# Reading the interface between a nanobody and a Barwin domain protein

The starting design is a 122-residue nanobody modelled against a Barwin domain-containing protein from Malvoideae. Every structure and outcome here is a computational prediction, and none comes from an assay.

Target sequence: MEPCSMWTACASKRAFRIGVLCAIPTPVAKVMAKRRKRTQNGPNEEHITINSRLCADLPTHGSSMAAEDATAYWTDYKVIENDWSLTKVGVYCSQFPEYAYKTFEWRNKYYWTAFCGPEIPKPQSRCGLCLKVSNTANGKSVTVRVLDTCTRPSLDLDYPAFSEIMDDKGRQDGHLTVNYEFVDCGDDPTIRLHHEL

Starting nanobody: DVQLVESGGGLVQPGGSLRLSCAASGFTFGIYSMGWFRQAPGKEREFIGAIEKGEGSTFYAVSVKGRFTISRDNSKNTLYLQMNSLRPEDTAVYYCAASKDRGFPLIVFIYWGQGTLVTVSS

Predicted complex (target, then binder):
């Protein structure tokens, strides 16, 4: 079935009330990024010693940037129709040449998302990163690349990615409750190493 | 400084046509979705339609679909509204607005113009 057109909803009487909300930045659902389940510890006790393999390592889980019970909405970037072009779609990251001119293989490796969570406050620093997004209702997950920004603390998944993990209520409501975690994109290490240093 | 400046409003007879422009400055125009709104005296602001960022698609409110056309020229940082088959109920102040959001499920418009008056006298 074709996805529901939310623009029609914004033009209806219901969307006019919500369209006033669309025109005014309120009320943004409070998305409380919950502490990730880090290896706590306090190596104190659970076992606790630094030598415990459970604790060793990982100091930090790749910056340990994760959240629980966040809200994911969707958008339709039409990446196939737009030939995965950041500029044709007009995503936030298209204004930076190092992203706009990435190879086709980089641009189409994952479906895209907008991201406005607090874990990375500066929008430009979000560009190119990958999120593993899991629907809390059904446990399905998808990896997406951050190429866009938004106005509320949320994710706006490209519809193909949203569709892969949505449940029936999410299809009806147009949003999901998800957990997300930044993950390694698996890109060329040479490029990543230069930017990280 | 972000600015949105509407122009092209005026008096027109029923059945006539009018083209509004919205000149944008102070931000990268092509990465913003743009919208048109109107407000008649004593009424709430009404969404007319929007065009997604980039080379994006257009969406229209039911009340204007088929009569109004939204377009953008990213090289000139300008948004347009072509209004055809105008009716007295189209009389309003017309505003353009800009959003960082692409469009679904919610668009939050964060920049607004000062408006241009369109009067359709019967």
């Amino acid at each position: 079935m074709e996805p529901c057109s939310m623009w029609t909803a914004c033009a209806s009487k219901r969307a006019f009330r919500i369209g006033v909300l669309c025109a005014i930045p309120t009320p943004v659902a409070k998305v409380m990024a919950k502490r990730r389940k880090r290896t706590q510890n306090g190596p104190n006790e659970e076992h606790i010693t630094i030598n415990s393999r459970l604790c060793a390592d990982l100091p930090t889980h790749g910056s340990s940037m994760a959240a629980e019970d966040a809200t994911a909405y969707w958008t339709d970037y039409k990446v196939i129709e737009n030939d995965w072009s950041l500029t044709k779609v007009g995503v936030y990251c298209s204004q930076f040449p190092e992203y706009a001119y990435k190879t086709f293989e980089w641009r189409n490796k994952y479906y895209w998302t907008a991201f406005c969570g607090p874990e990375i406050p500066k929008p430009q620093s979000r560009c190119g990163l990958c999120l593993k997004v899991s629907n809390t209702a059904n446990g399905k997950s998808v990896t997406v690349r951050v190429l866009d920004t938004c106005t509320r603390p949320s994710l706006d998944l490209d519809y193909p990615a949203f569709s892969e993990i949505m449940d029936d209520k999410g299809r009806q409501d147009g949003h999901l409750t998800v957990n997300y975690e930044f993950v390694d994109c698996g890109d060329d290490p040479t490029i990543r190493l230069h930017h990280e240093l | 400084d972000v600015q949105l400046v509407e122009s092209g409003g005026g008096l027109v007879q029923p059945g006539g046509s009018l083209r509004l422009s919205c000149a944008a400055s102070g931000f990268t125009f092509g990465i913003y979705s743009m919208g048109w709104f109107r407000q008649a005296p004593g009424k709430e602001r009404e969404f007319i339609g929007a065009i997604e960022k980039g080379e994006g698609s257009t969406f229209y409110a039911v009340s204007v679909k088929g009569r109004f056309t939204i377009s953008r020229d990213n090289s000139k940082n300008t948004l347009y509204l072509q209004m055809n088959s105008l009716r007295p109920e189209d009389t309003a102040v017309y505003y353009c607005a800009a959003s960082k959001d692409r469009g679904f499920p919610l668009i939050v418009f964060i920049y607004w113009g000062q408006g241009t008056l369109v009067t359709v006298s019967s």

Numbering runs sequentially along each chain, without an antibody scheme, and all mutations are in the binder.

In CDR1, I31 rests on target G90 and Y92. In CDR2, K53 forms a salt bridge with target D148, and E55 pairs backbones with target K88. CDR3 brings D101 to target T151 and R152, and R102 to target D76, Y77 and V89. Its F104, P105 and V108 lie against target W74, Y73 and T151, respectively. This design is the first lead, and each mutant is made from and compared with the current lead.

## CDR2 and the surface around target Y77

What does A50L/R102Y do? A50 has no steady target contact, while R102 hydrogen-bonds to the backbone of target D76 and V89 and leans on Y77.

Result: The mutant ranks worse and cannot be placed with confidence. Tyrosine probably cannot reproduce arginine's hydrogen bonds, though A50L may share the blame.

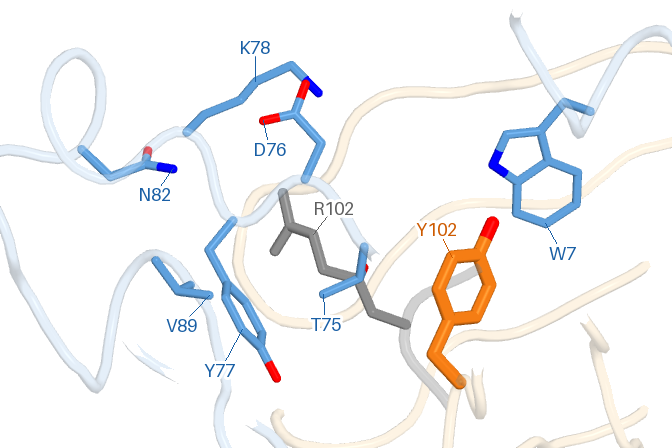
R102Y laid onto the earlier pose, with the old side chain gray, the new one orange and target residues, including D76, Y77 and V89, blue. Only one of the repeated predictions is pictured each time, with dashes for its possible hydrogen bonds; the text counts only contacts that most of the models share.

S57 in CDR2 makes no lasting contact with the target. How does S57E fare?

Result: The calculation disfavors it, and no reliable pose emerges. The contacts do not explain why.

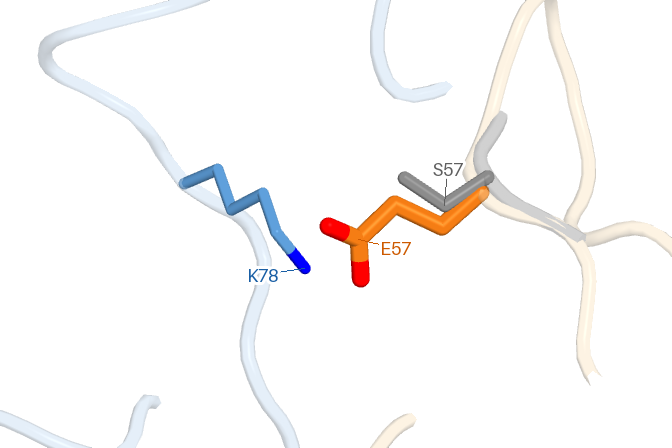
S57E laid onto the earlier pose, near target K78.

## The patch around target Y92

I31 lies against target G90 and Y92. What happens when I31V shortens it by one carbon?

Result: This mutant ranks better and becomes the current lead. In a shifted pose, V31 keeps both contacts and adds target V91 and Q95, while binder F104 gains a backbone hydrogen bond to target T75. The smaller hydrophobic side chain may let the binder settle closer.

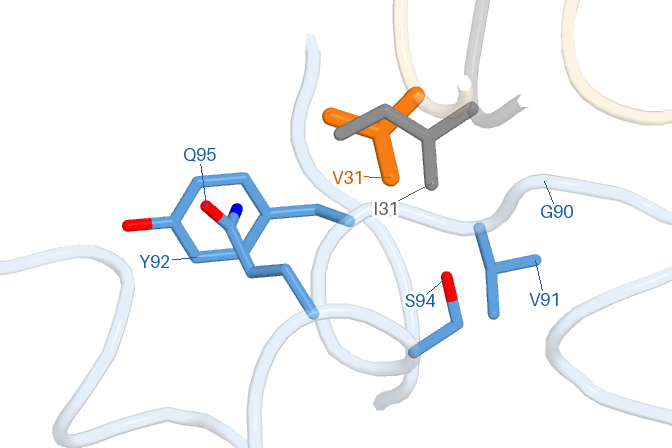
I31V beside target G90, V91, Y92 and Q95.

K100 grazes target T149 and T151, and G103 has no steady partner. What is the effect of K100L/G103Q?

Result: The pair is predicted to be helpful and is carried forward. The pose shifts, L100 packs against target Y92 and T149, and binder P105 reaches target D156. Q103 has no steady contact either. Leucine's nonpolar surface plausibly suits the tyrosine ring, but neither mutation is tested alone.

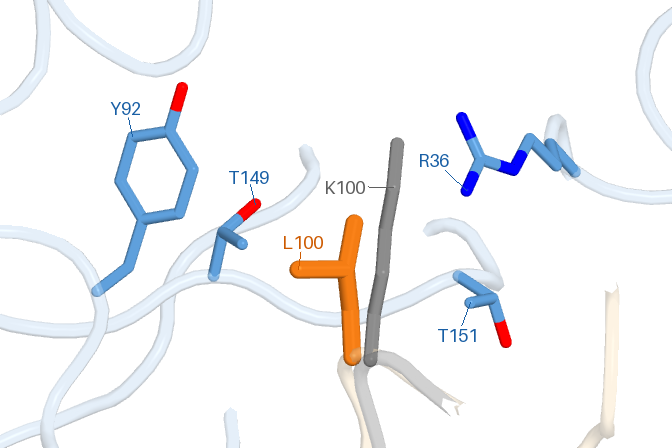
K100L with target Y92, T149 and T151.

G30 only brushes target G90, and Y111 has no consistent target contact. Where does G30D/Y111R rank?

Result: It ranks far worse, with no dependable pose. Losing glycine's flexibility or adding charges could disturb the loops, but the contacts offer no clear cause.

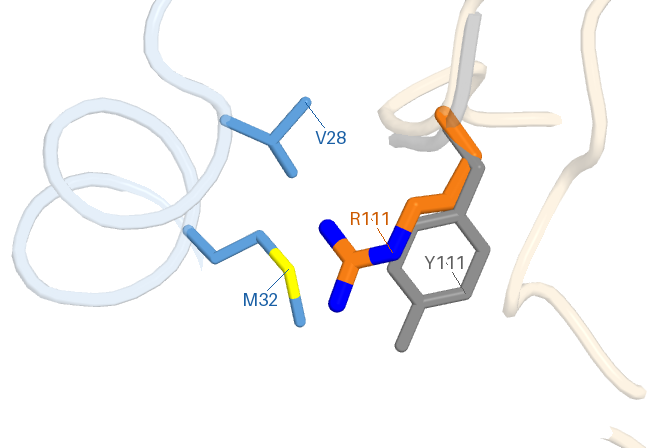
Y111R overlaid on the earlier pose, with target V28 and M32.

## CDR3 along the target's strands and loops

L106 sits against target V20 and R152, and F109 skims the same valine. What follows from L106Y/F109L?

Result: By the model, the mutant is less likely to bind. Y106 meets target G19, L21 and R152 and hydrogen-bonds to Y73, while L109 finds target W7. The shifted pose adds framework contacts, but V31 loses target Q95, and L100 loses target Y92 and T149. Those losses may outweigh the gains.

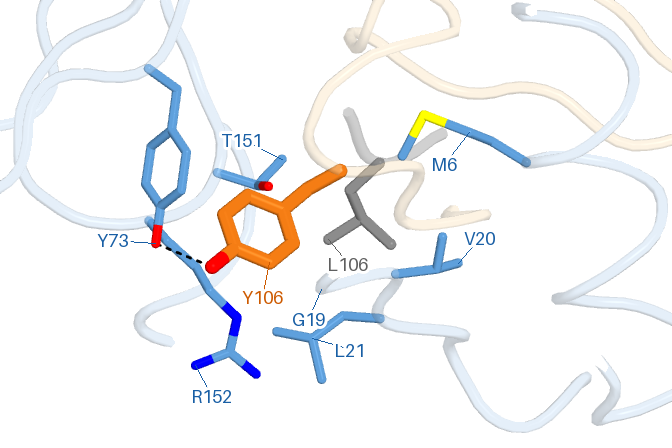
L106Y among target G19, V20, L21, Y73 and R152.

How does G30T/R102W compare? G30 lightly touches target G90, while R102 bonds to the backbone of target D76 and V89 and rests on Y77.

Result: It is strongly disfavored, and its placement is uncertain. A rigid aromatic ring is probably a poor substitute for arginine's long reach and multiple hydrogen-bond donors, although G30T could also contribute.

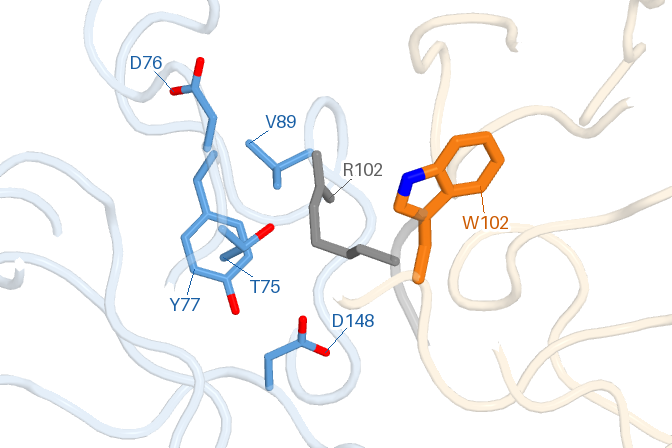
R102W laid onto the earlier pose, near target D76, Y77 and V89.

I107 packs against target V20. What does I107F alone change?

Result: The mutation is predicted to be harmful. F107 only grazes target C22, and the pose moves. Binder Q103 gains a hydrogen bond to target T75, but P105 leaves target Y73 and D156, suggesting that the ring unsettles the neighboring part of CDR3.

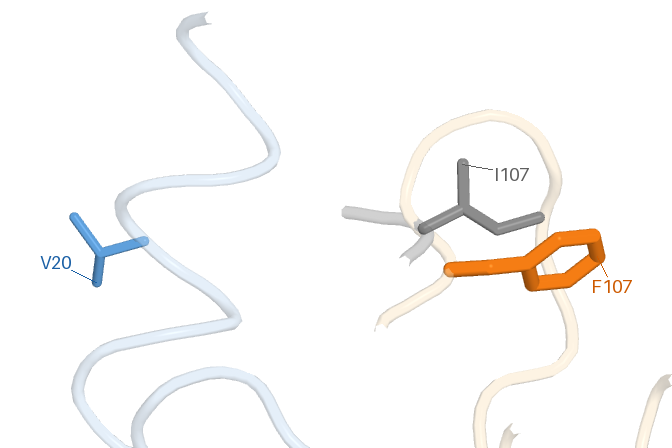
I107F beside target V20.

What about I107F/V108R, which changes both that V20 contact and a valine at the edge of target T151?

Result: The pair ranks far worse than the current lead and yields no trustworthy pose. Since I107F alone costs less, V108R appears to add harm in this background, perhaps through its bulk or charge.

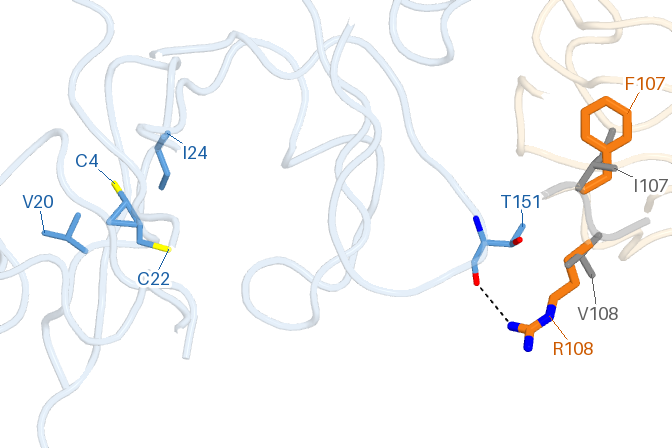
I107F/V108R with target V20, C22 and T151.

I110 has no stable contact with the target. Does I110G matter?

Result: The mutant is much less likely to bind, by the model, and has no settled pose. No lost contact accounts for this. Isoleucine may support the shape of CDR3, which glycine would loosen.

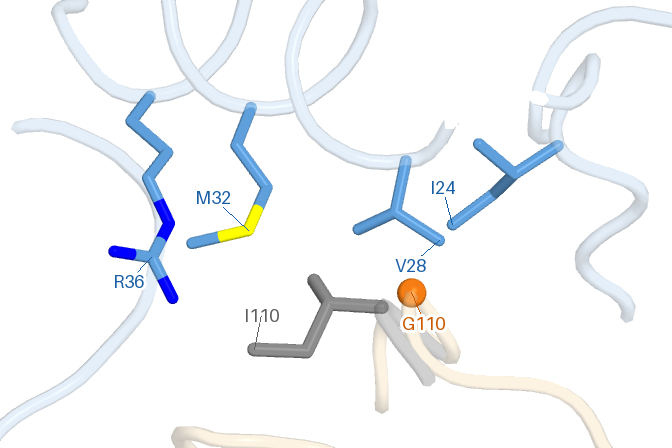
I110G overlaid on the earlier pose, with target I24, V28 and M32.

R102 engages target D76, Y77 and V89, while F104 sits lightly on target W74 and T75. How does R102Y/F104Y do?

Result: The calculation heavily disfavors it and cannot place it reliably. Every mutant with an aromatic residue at 102 has fallen behind, which points to the lost arginine, but each carries a second mutation.

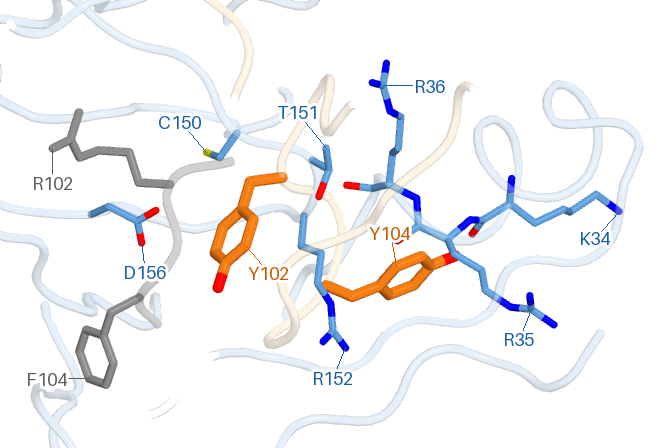
R102Y/F104Y laid onto the earlier pose, with target T151, R152 and D156.

Q103 lacks a steady partner, and L106 contacts target V20 and R152. What comes of Q103V/L106R?

Result: The mutant ranks better and takes over as the current lead. V103 brushes target L21. R106 hydrogen-bonds to target Y73 and packs against both Y73 and R152, despite the latter's like charge. As the pose shifts, F104 settles onto target T75 and P105 onto target W74 and T75, while R102 lets go of target V89. Closer packing along the strand may outweigh the repulsion, though the credit cannot be divided between the mutations.

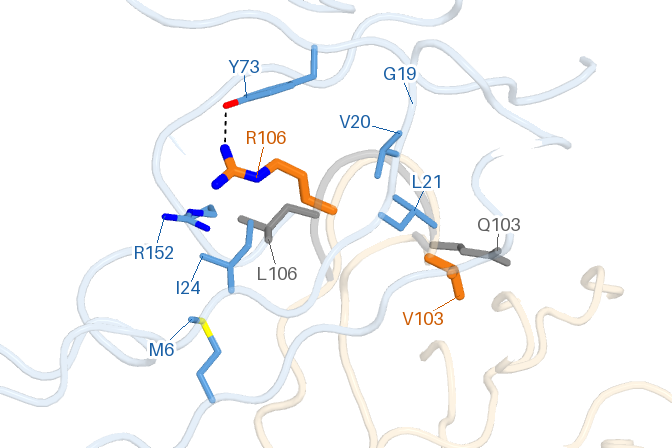
Q103V/L106R with target V20, L21, Y73 and R152.

## Contacts near target Y92 and W7

V31 nestles against target V91, Y92 and Q95, and I107 now just reaches target W7 and T8. How does V31N/I107Q rank?

Result: It is predicted to be very harmful, with no convincing pose. Both mutations replace hydrocarbon with a polar amide, which could spoil packing at the Y92 patch, within CDR3, or both.

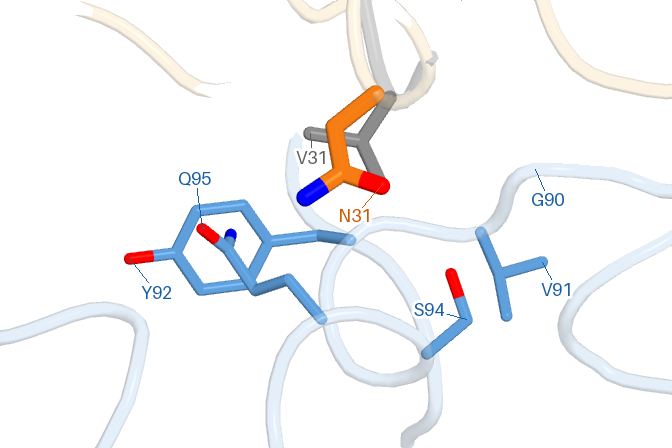
V31N overlaid on the earlier pose, beside target V91, Y92 and Q95.

What if I107L exchanges that isoleucine, at the fringe of target W7 and T8, for its isomer?

Result: The mutant ranks worse. The binder adopts a different pose in which L107 has no steady contact. Together with I107F, this suggests that hydrophobicity is not enough, and that isoleucine's branching near the backbone helps shape the loop.

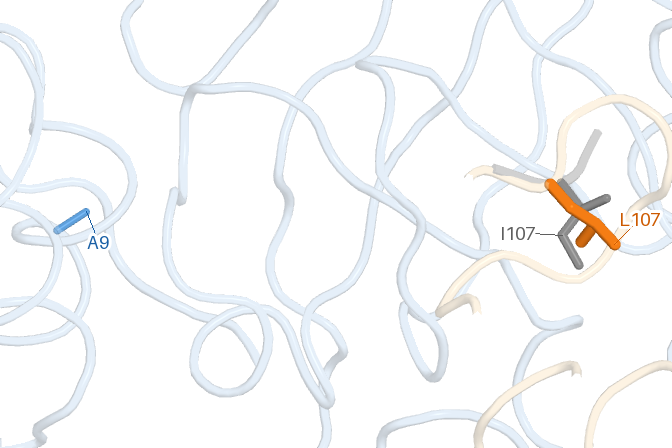
I107L with target A9.

## CDR3 between target T75 and T151

D101 lies against target C150 and hydrogen-bonds to both the backbone and side chain of target T151. F104 contacts target F16, W74 and T75, with a backbone hydrogen bond to T75. What does D101Q/F104H do?

Result: Binding becomes far less likely, by the model, and the pose is unresolved. Glutamine may be too long for the T151 bonds, and histidine too polar for the aromatic patch. Either could be responsible.

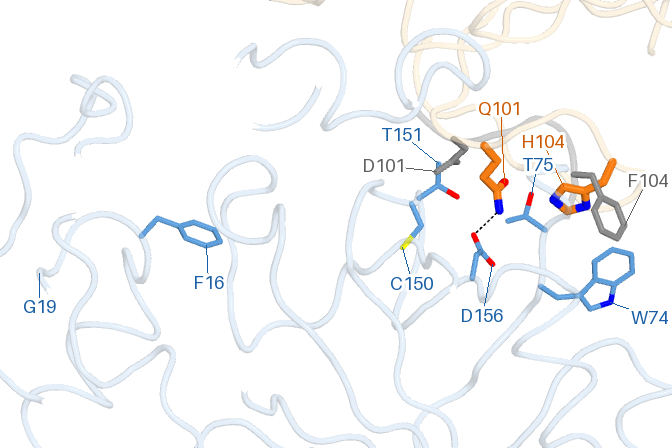
D101Q/F104H with target F16, W74, T75 and T151.

How does D101I/V103D fare, given D101's bonds to target T151 and V103's faint contact with target L21?

Result: It ranks far worse and finds no clear placement. An isoleucine side chain cannot form hydrogen bonds, a likely cost, and the new charge at 103 may add another.

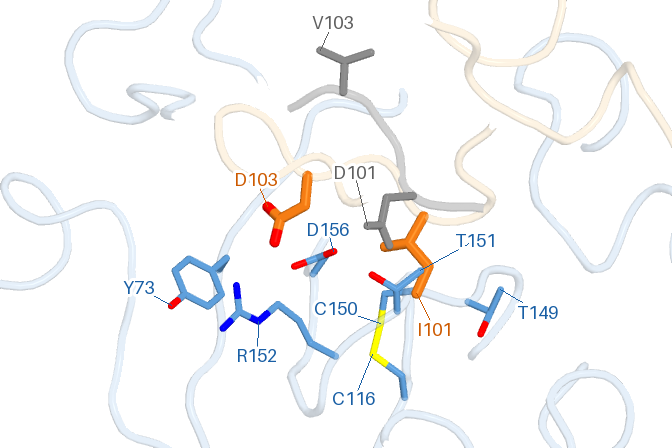
D101I/V103D laid onto the earlier pose, with target C150, T151 and R152.

F104 rests on target F16, W74 and T75. What is the effect of F104L alone?

Result: The mutation is predicted to be harmless, ranking about the same, and the current lead keeps F104. L104 retains target W74 and T75 and the backbone hydrogen bond, but not target F16. In the shifted pose, P105 loses target W74 and T75. The ring seems dispensable when another hydrophobic side chain takes its place.

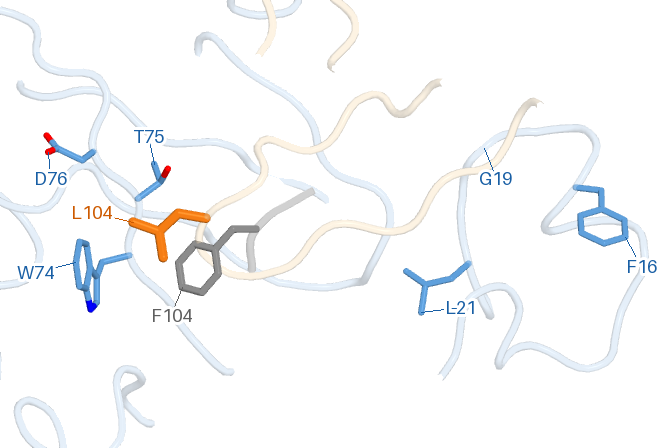
F104L beside target F16, W74 and T75.

R102 now hydrogen-bonds to target T75 and the D76 backbone and lies on Y77. R106 bonds to target Y73 and lies against R152. Where does R102K/R106S fall?

Result: The calculation disfavors it. K102 still contacts target T75 and Y77 but loses the hydrogen bonds. S106 bonds to target R152, the pose shifts, and both it and P105 lose target Y73. Positive charge alone may be insufficient at 102, though R106S could equally explain the drop.

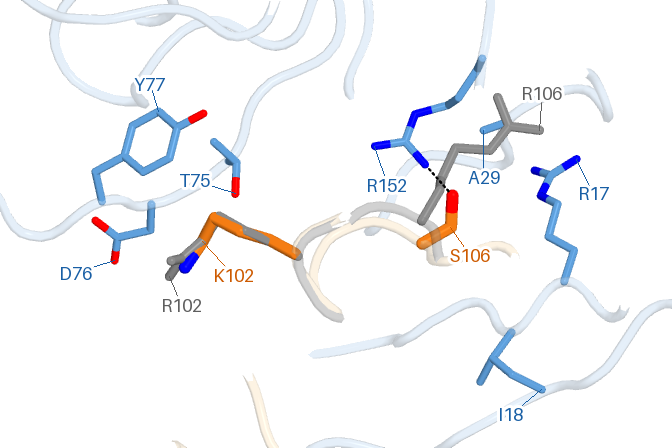
R102K/R106S with the old binder laid onto the new pose, near target T75, D76, Y77 and R152.

## What this target wants from a binder

The best design is the Q103V/L106R mutant. It differs from the start by I31V/K100L/G103V/L106R, ranks far better than the start, and has a confidently predicted interface.

Its sequence: DVQLVESGGGLVQPGGSLRLSCAASGFTFGVYSMGWFRQAPGKEREFIGAIEKGEGSTFYAVSVKGRFTISRDNSKNTLYLQMNSLRPEDTAVYYCAASLDRVFPRIVFIYWGQGTLVTVSS

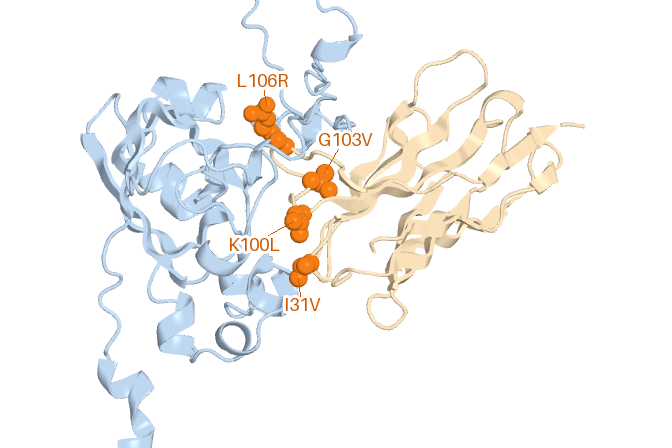
The whole final complex, with the target pale blue, the binder pale orange and side chains that differ from the start as orange spheres.

The predictions favor an interface carried mainly by CDR3. Its polar contacts come from aspartate at 101 facing target T151, arginine at 102 facing target T75 and D76, and arginine at 106 facing target Y73, the last favored together with valine at 103. Between them, P105 and a hydrophobic residue at 104, either phenylalanine or leucine, cover the target strand from Y73 to T75.

Around target Y92, the favored design uses aliphatic side chains, valine at 31 and leucine at 100. Binder T28, K53 and E55 add polar links to target Q95, D148 and K88, respectively, while framework F37 and W112 rest on target W7.

The predictions argue for keeping isoleucine at 107 and 110, although neither makes much contact, and against arginine at 108. With less certainty, because the mutations come in pairs, they also disfavor aromatic residues at 102, a polar residue at 31, and replacing G30 or D101.